The binder covers a patch of the bacterial biofilm protein TabA made of several β-strands, with neighbouring loops and short stretches of helix. This surface mixes charged, polar and hydrophobic side chains.

Target sequence: MFLSDLTSWRARTPVLPQAVARALAALETRALDTLPPGRYPLDEEGMFLLIQELVTRPLADSRPEAHRDHADIQIVLAGRERFGMAAPDAALAPVDDLLATRDIAFYPTPTREWFVDLQPGQLAIFYPGDLHRPCVAVDAPAPVRKAVVKIHRRLLGL

Starting minibinder, 66 residues: DKYKKNAKKSAEKMLKKYKKKVKKSGSKLKAELREMDDGILEQFEVVLVDKKTGKEEVPFSAPVNQ

In silico complex, binder last:
């Protein structure tokens, strides 16, 4: 897991995977504020961009999840979004394992769950195995616009 | 699946709002509900379709997963 933002991430390049830095650089040529919601290819096979507009939900209506084959770059563009997060825990069994079919597994609440609230321009990076609980309302349910970059593990040397 | 049902309900609520908006504005857009599932991402979408050109916008999505 890694926290950054769209304006300062370049200073952190020495500690970012090269594929993550390339993905963030590719976003600088996109009109993120005006792109219609949808799925967009990025410059490399194994990277794509999702633009989403949704309404955040109470914590109890979101579930912790992890991916095996992709890293996520989660970027708030408008509004605010709360994320629960935790490190991979081999002792925490999934409650719904869809890794083979959808590259996702859902988990019970981790015992050491951590929360972050992202404002516009802020981002969180979840690597394969990192637990994340997205779409959580900061206060009451409210509109959010976000970008999600998916980066295939082969681009990360994993 | 509770989470898929909740996502669909959320999108259906928003669909009603967009249908009202496009009717009120006299817009050439039509609001529709669409299920999107590309194997990785599963969500319900409100889609605005331009009746003349067929061009689409997706102003709202309700993800089942992220």

All structures and binding outcomes here are computed predictions rather than measurements. Every substitution is in the binder, and each variant is compared with the reference, the best design up to that point.

## Variant 1

Binding to the target under Asp37Asn and Gln66Leu is predicted to be impaired. In the reference, binder Asp37 forms a salt bridge with target Arg102, while the C-terminal Gln66 hydrogen-bonds to target Gln52, Gln74 and Lys146. Asparagine lacks the charge and leucine the amide, so either loss could matter, but the variant cannot be placed reliably.

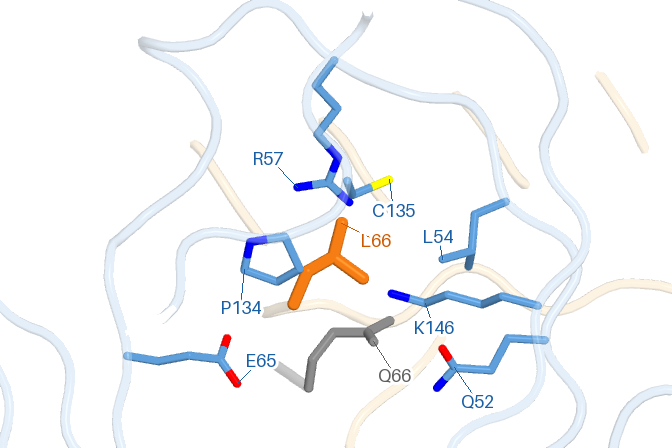
Gln66Leu, with the old side chain gray, the new one orange, and target residues including Gln52, Pro134 and Lys146 blue. Here and below, any dashes link polar atoms that lie close in one sampled model; the description keeps to bonds found in a majority of the models.

## Variant 2

The Asp37Glu and Ile40Tyr variant is predicted to show weaker binding than the reference. Glutamate keeps the charge facing target Arg102 but lengthens its reach, and tyrosine enlarges a loop residue that rests against target Phe48. With the new binding mode uncertain, neither can be singled out.

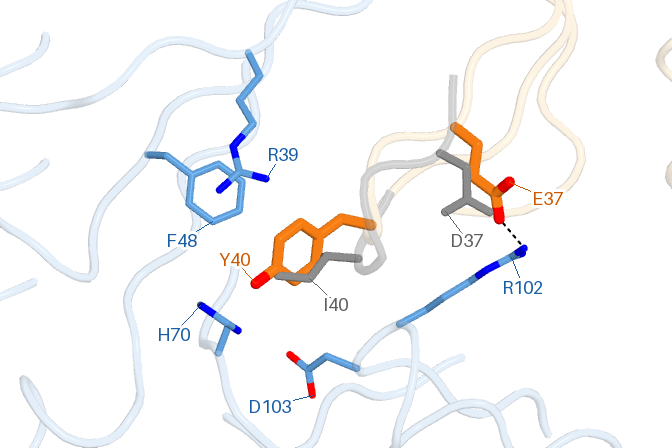
Ile40Tyr and Asp37Glu, with target Arg39, Phe48 and Arg102.

## Variant 3

Model output for Tyr3Phe shows essentially unaltered binding, and the reference stays. In the first helix, binder Tyr3 lies against target Arg63; phenylalanine keeps that contact and also meets target Asp61 and Ser62. The hydroxyl appears dispensable.

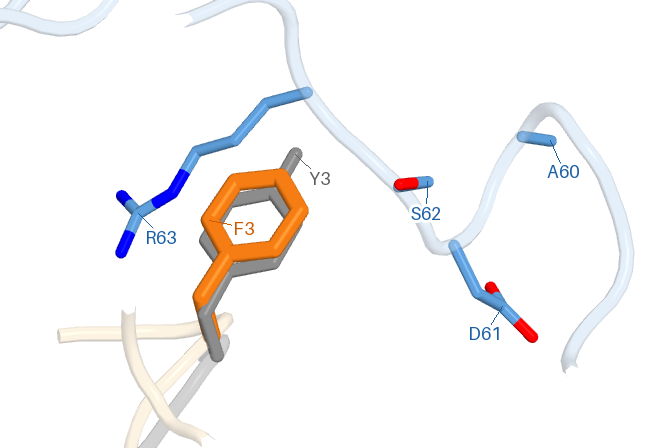
Tyr3Phe, with target Asp61, Ser62 and Arg63.

## Variant 4

With Asp1Gly and Asp38Ser, the binder is expected to bind far less avidly. Binder Asp1 only grazes target Arg63, whereas Asp38, in a loop, forms a salt bridge with target Arg39. Losing that bridge is the likelier cause, though the substitutions come together and yield no dependable structure.

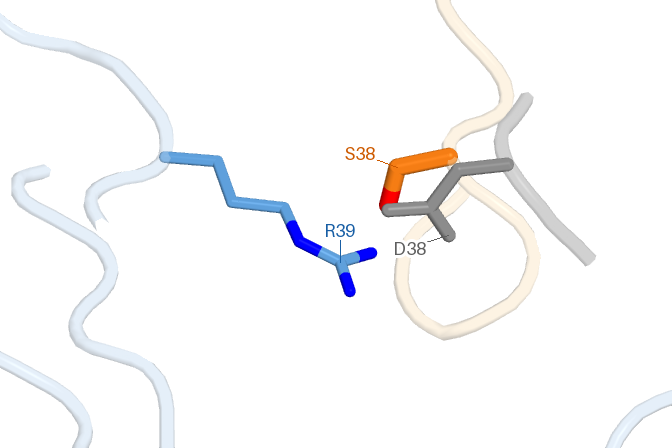
Asp38Ser laid onto the reference pose, with target Arg39.

## Variant 5

Given Asp38Asn and Gly39Asp, the model would expect greatly diminished binding. The charge facing target Arg39 is again removed, and a loop glycine lightly touching target Thr101 and Arg102 gains a side chain. The new pose is uncertain, but an acid one position along apparently does not compensate, and may strain the loop.

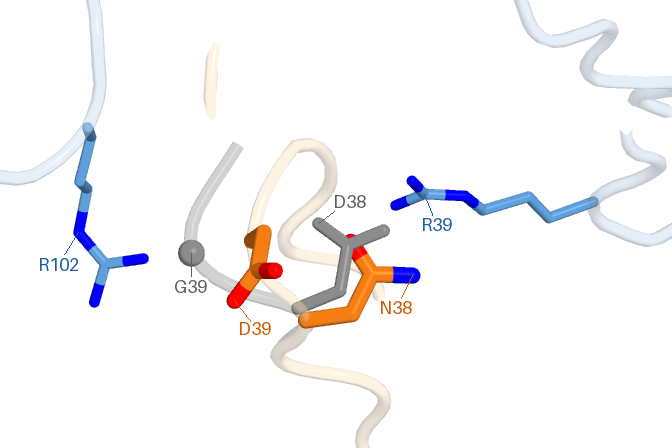
Gly39Asp and Asp38Asn laid onto the reference pose, with target Arg39 and Arg102.

## Variant 6

Binding under Leu41Met is predicted to be roughly preserved, and the substitution is not kept. From the binder's second strand, either side chain rests on target Leu50, suggesting some freedom in hydrophobic shape. Binder Gln66 loses a backbone hydrogen bond with target His67 at no evident cost.

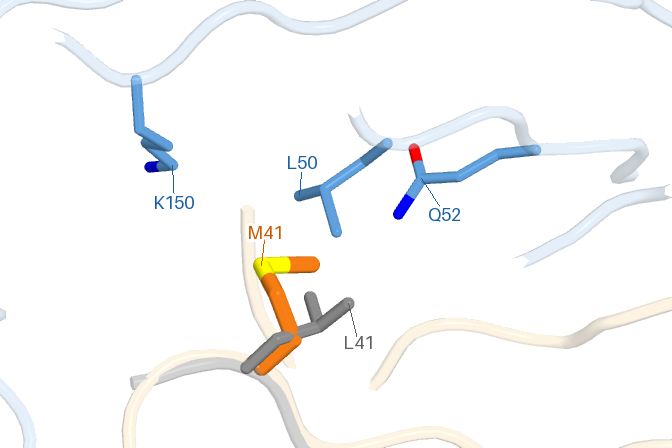
Leu41Met, with target Leu50, Gln52 and Lys150.

## Variant 7

The Gln43Asp variant is expected to show weaker binding than the reference. Binder Gln43, in the second strand, only brushes target Gln52, and the variant has no trustworthy pose, so contacts do not explain the result. Aspartate's added charge or its low preference for strands may contribute.

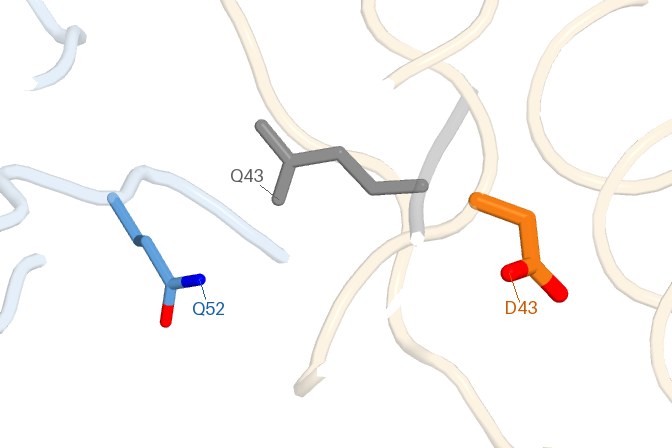
Gln43Asp laid onto the reference pose, with target Gln52.

## Variant 8

Model output for Tyr3Asn with Asp37Glu shows severely impaired binding. The ring that lies against target Arg63 is removed, and the acid paired with target Arg102 is lengthened. Since phenylalanine is tolerated at binder position 3, losing the ring plausibly contributes, although the variant's placement is unresolved.

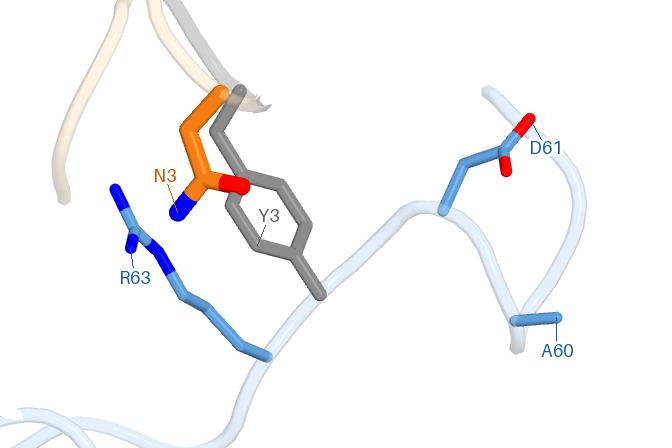
Tyr3Asn laid onto the reference pose, with target Ala60, Asp61 and Arg63.

## Variant 9

With Ser10Tyr and Pro59Val, the binder is predicted to bind far more avidly, and this becomes the reference. Binder Ser10, in the first helix, has no stable contact, but tyrosine reaches across to lie against target Arg57 and hydrogen-bond to Asp61. Position 59, in the third strand, only skims target Glu53 before and after.

Elsewhere, binder Asp1 gains a salt bridge with target Arg63, and binder Ser61 loses its side-chain bond to the Glu53 backbone. The tyrosine offers the more visible explanation, but replacing a proline could also regularize the strand, and the effects are not separated.

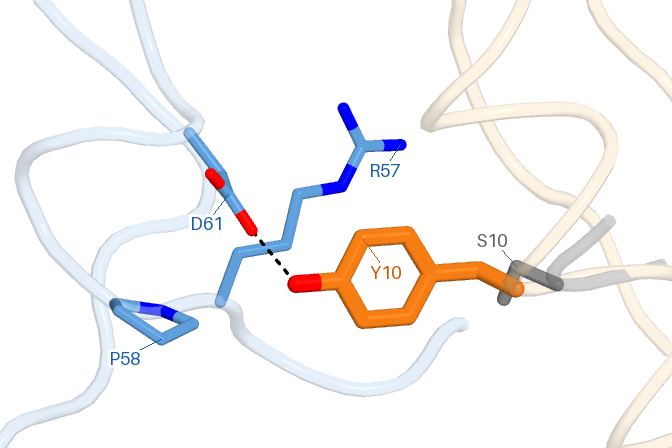
Ser10Tyr, with target Arg57, Pro58 and Asp61.

## Variant 10

Given Asp38Asn and Val59Ile, the model would expect sharply diminished binding. The salt bridge to target Arg39 dwindles to a glancing contact, while binder position 59 remains marginal. New contacts from binder Tyr3 to target Ser62, and from binder Ser61 to the target Glu53 backbone, do not compensate. The lost charge is the probable cause.

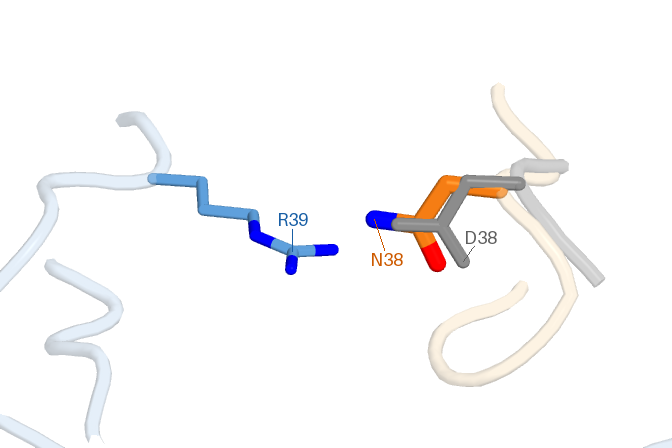
Asp38Asn, with target Arg39.

## Variant 11

Binding under Ser61Thr is predicted to improve, and the substitution joins Tyr10 and Val59 in the reference. This third-strand residue keeps its backbone pairing with target Glu53, and its hydroxyl now also bonds to that residue's backbone. Binder Phe60 gains contact with Glu53 too. Threonine's β-branching favors strands and may hold the hydroxyl in position.

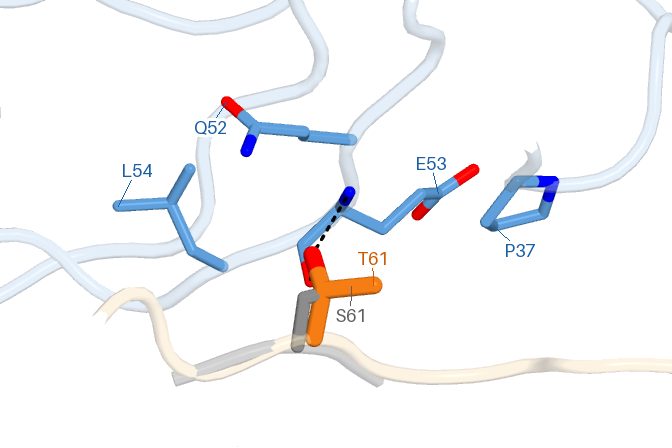
Ser61Thr, with target Pro37, Gln52, Glu53 and Leu54.

## Variant 12

The Asn65Ile and Gln66Met variant is expected to show weaker binding than the reference. In the binder's tail, Ile65 retains contact with target Ile104 and Phe106 and adds Arg102. Met66 touches target Gln52 but lacks glutamine's hydrogen bonds to Gln52, Gln74 and Lys146, and binder Leu41 leaves target Leu50. Added hydrophobicity seems a poor exchange for these interactions.

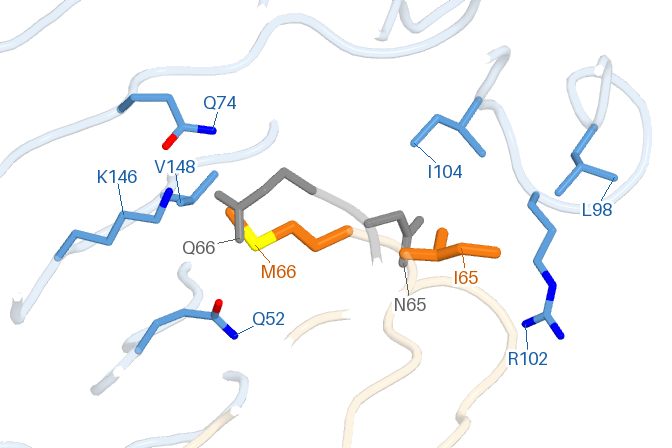
Gln66Met and Asn65Ile, with target Gln52, Gln74, Arg102, Ile104 and Lys146.

## Variant 13

Model output for Gln66Met alone shows impaired binding. Methionine nestles against target Gln52, Pro134, Cys135 and Lys146, but the side-chain hydrogen bonds disappear, as does the contact of binder Glu57 with target Pro36. Because the two side chains are similar in size, the site probably rewards the amide's ability to donate and accept hydrogen bonds.

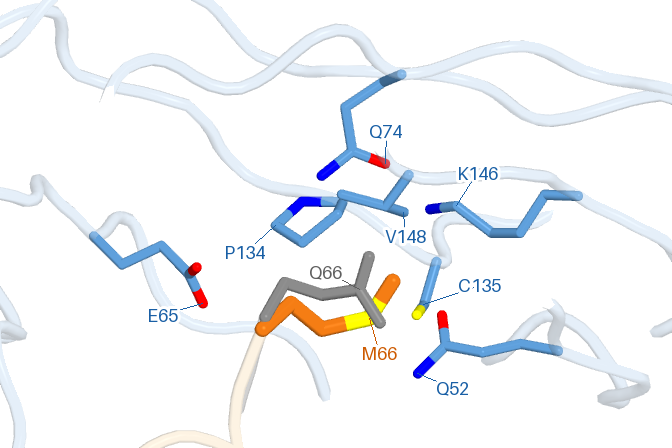
Gln66Met, with target Gln52, Gln74, Pro134, Cys135 and Lys146.

## Variant 14

With Val58Ala and Asn65Ile, the modelled binder may well bind far less avidly. In the third strand, Ala58 still meets target Pro37, though with a smaller side chain. Ile65 gains target Arg102 but loses Phe106. Hydrogen bonds also vanish from binder Gln43, Pro63 and Gln66 to target Gln52, Arg57 and Glu65, respectively, suggesting a wider shift in the interface.

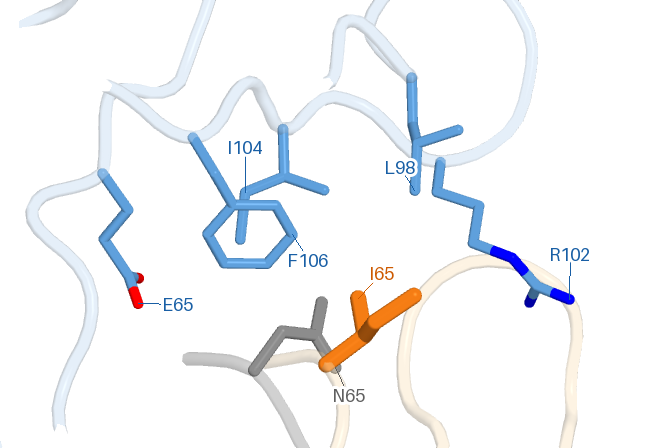
Asn65Ile, with target Glu65, Arg102, Ile104 and Phe106.

## Variant 15

Given Asn65Ile alone, the model would expect diminished binding. Isoleucine contacts target Arg102 as well as Ile104 and Phe106, yet binder Gln66 loses its bonds to target Glu65 and Gln74, and binder Gln43 its bond to target Gln52. The branched side chain may displace the tail. The drop is smaller than in variant 14, implying that Val58Ala adds a cost there.

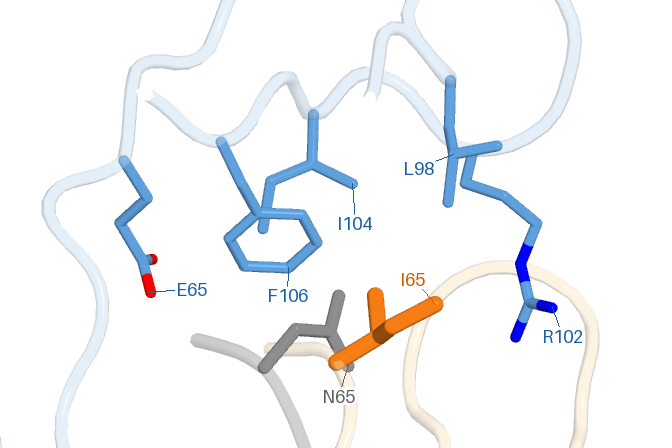
Asn65Ile, with target Glu65, Leu98, Arg102, Ile104 and Phe106.

## Variant 16

Binding under Tyr3Val and Ala7Gly is predicted to be greatly impaired. Binder Tyr3 spans target Asp61, Ser62 and Arg63, whereas valine reaches only Arg63. Glycine gives up a faint contact with target Arg57 and may loosen the helix. Binder Asp1 also ends up near the like-charged target Asp96. Either substitution could underlie the decline.

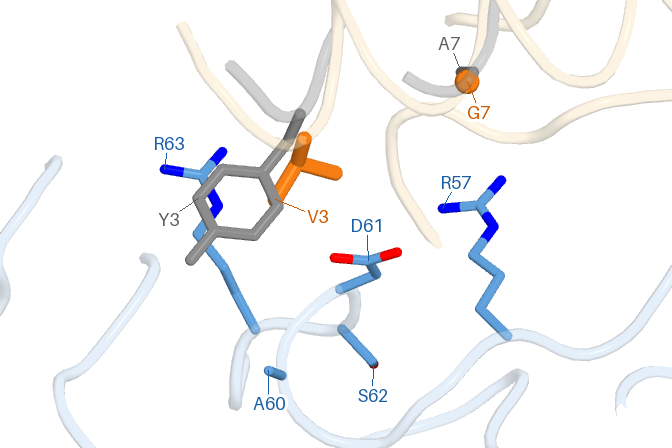
Tyr3Val and Ala7Gly, with target Arg57, Asp61, Ser62 and Arg63.

## Variant 17

The Gln66Lys variant is expected to show much weaker binding than the reference. Lysine holds no lasting contact where glutamine makes a hydrogen-bond network, perhaps because target Lys146 and Lys150 repel it. The disturbance reaches the binder's helix, where Tyr3 loses its packing against target Asp61 and Tyr10 its hydrogen bond to that residue.

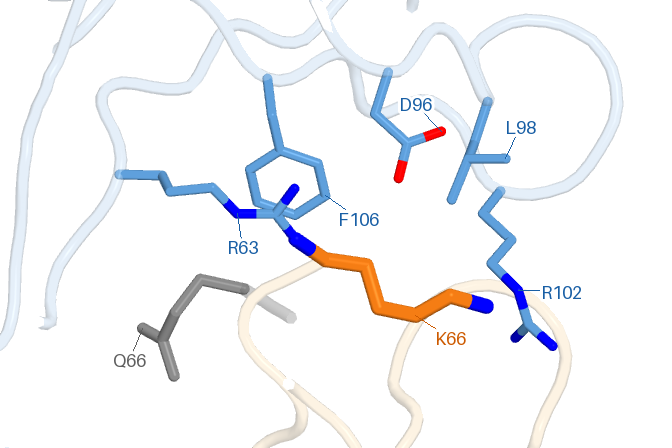
Gln66Lys, with the old binder laid onto the new pose beside target Arg63, Asp96, Leu98, Arg102 and Phe106.

## What the target asks of a binder

The best design is variant 11, which carries Ser10Tyr, Pro59Val and Ser61Thr. It is predicted to bind far better than the start, with a confidently modelled interface.

Final sequence: DKYKKNAKKYAEKMLKKYKKKVKKSGSKLKAELREMDDGILEQFEVVLVDKKTGKEEVVFTAPVNQ

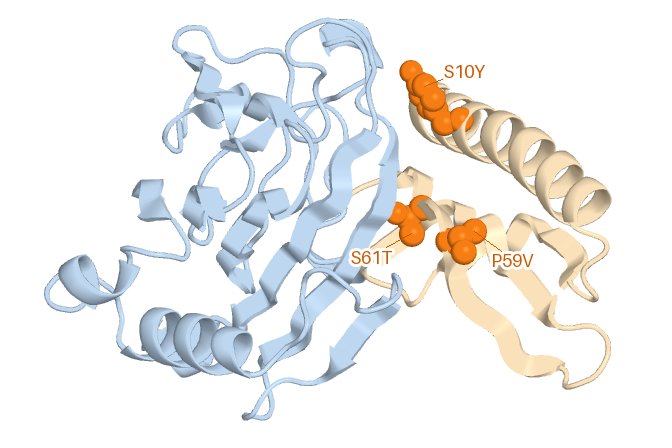
The final complex, with the target pale blue, the binder pale orange, and side chains that differ from the start as orange spheres.

The predictions favor a binder strand paired with the backbone of target Glu53, with threonine at position 61. Binder Val58, Phe60 and Pro63 supply packing along it, though the last two are never varied. In the helix, they favor an aromatic ring at position 3 and, together with Val59 in the strand, a tyrosine at position 10 reaching target Arg57 and Asp61. Binder position 41 accepts leucine or methionine.

The polar preferences look more specific. The tail does best with Asn65 and Gln66, the latter bonding to target Gln52, Gln74 and Lys146. Binder Asp37 and Asp38 are worth keeping opposite target Arg102 and Arg39: every variant altering either is predicted to fare worse, markedly so for Asp38, although neither is changed alone. The predictions argue against hydrophobic residues or lysine at position 66, isoleucine at 65, aspartate at 43 and, less certainly, smaller side chains at 3 and 58.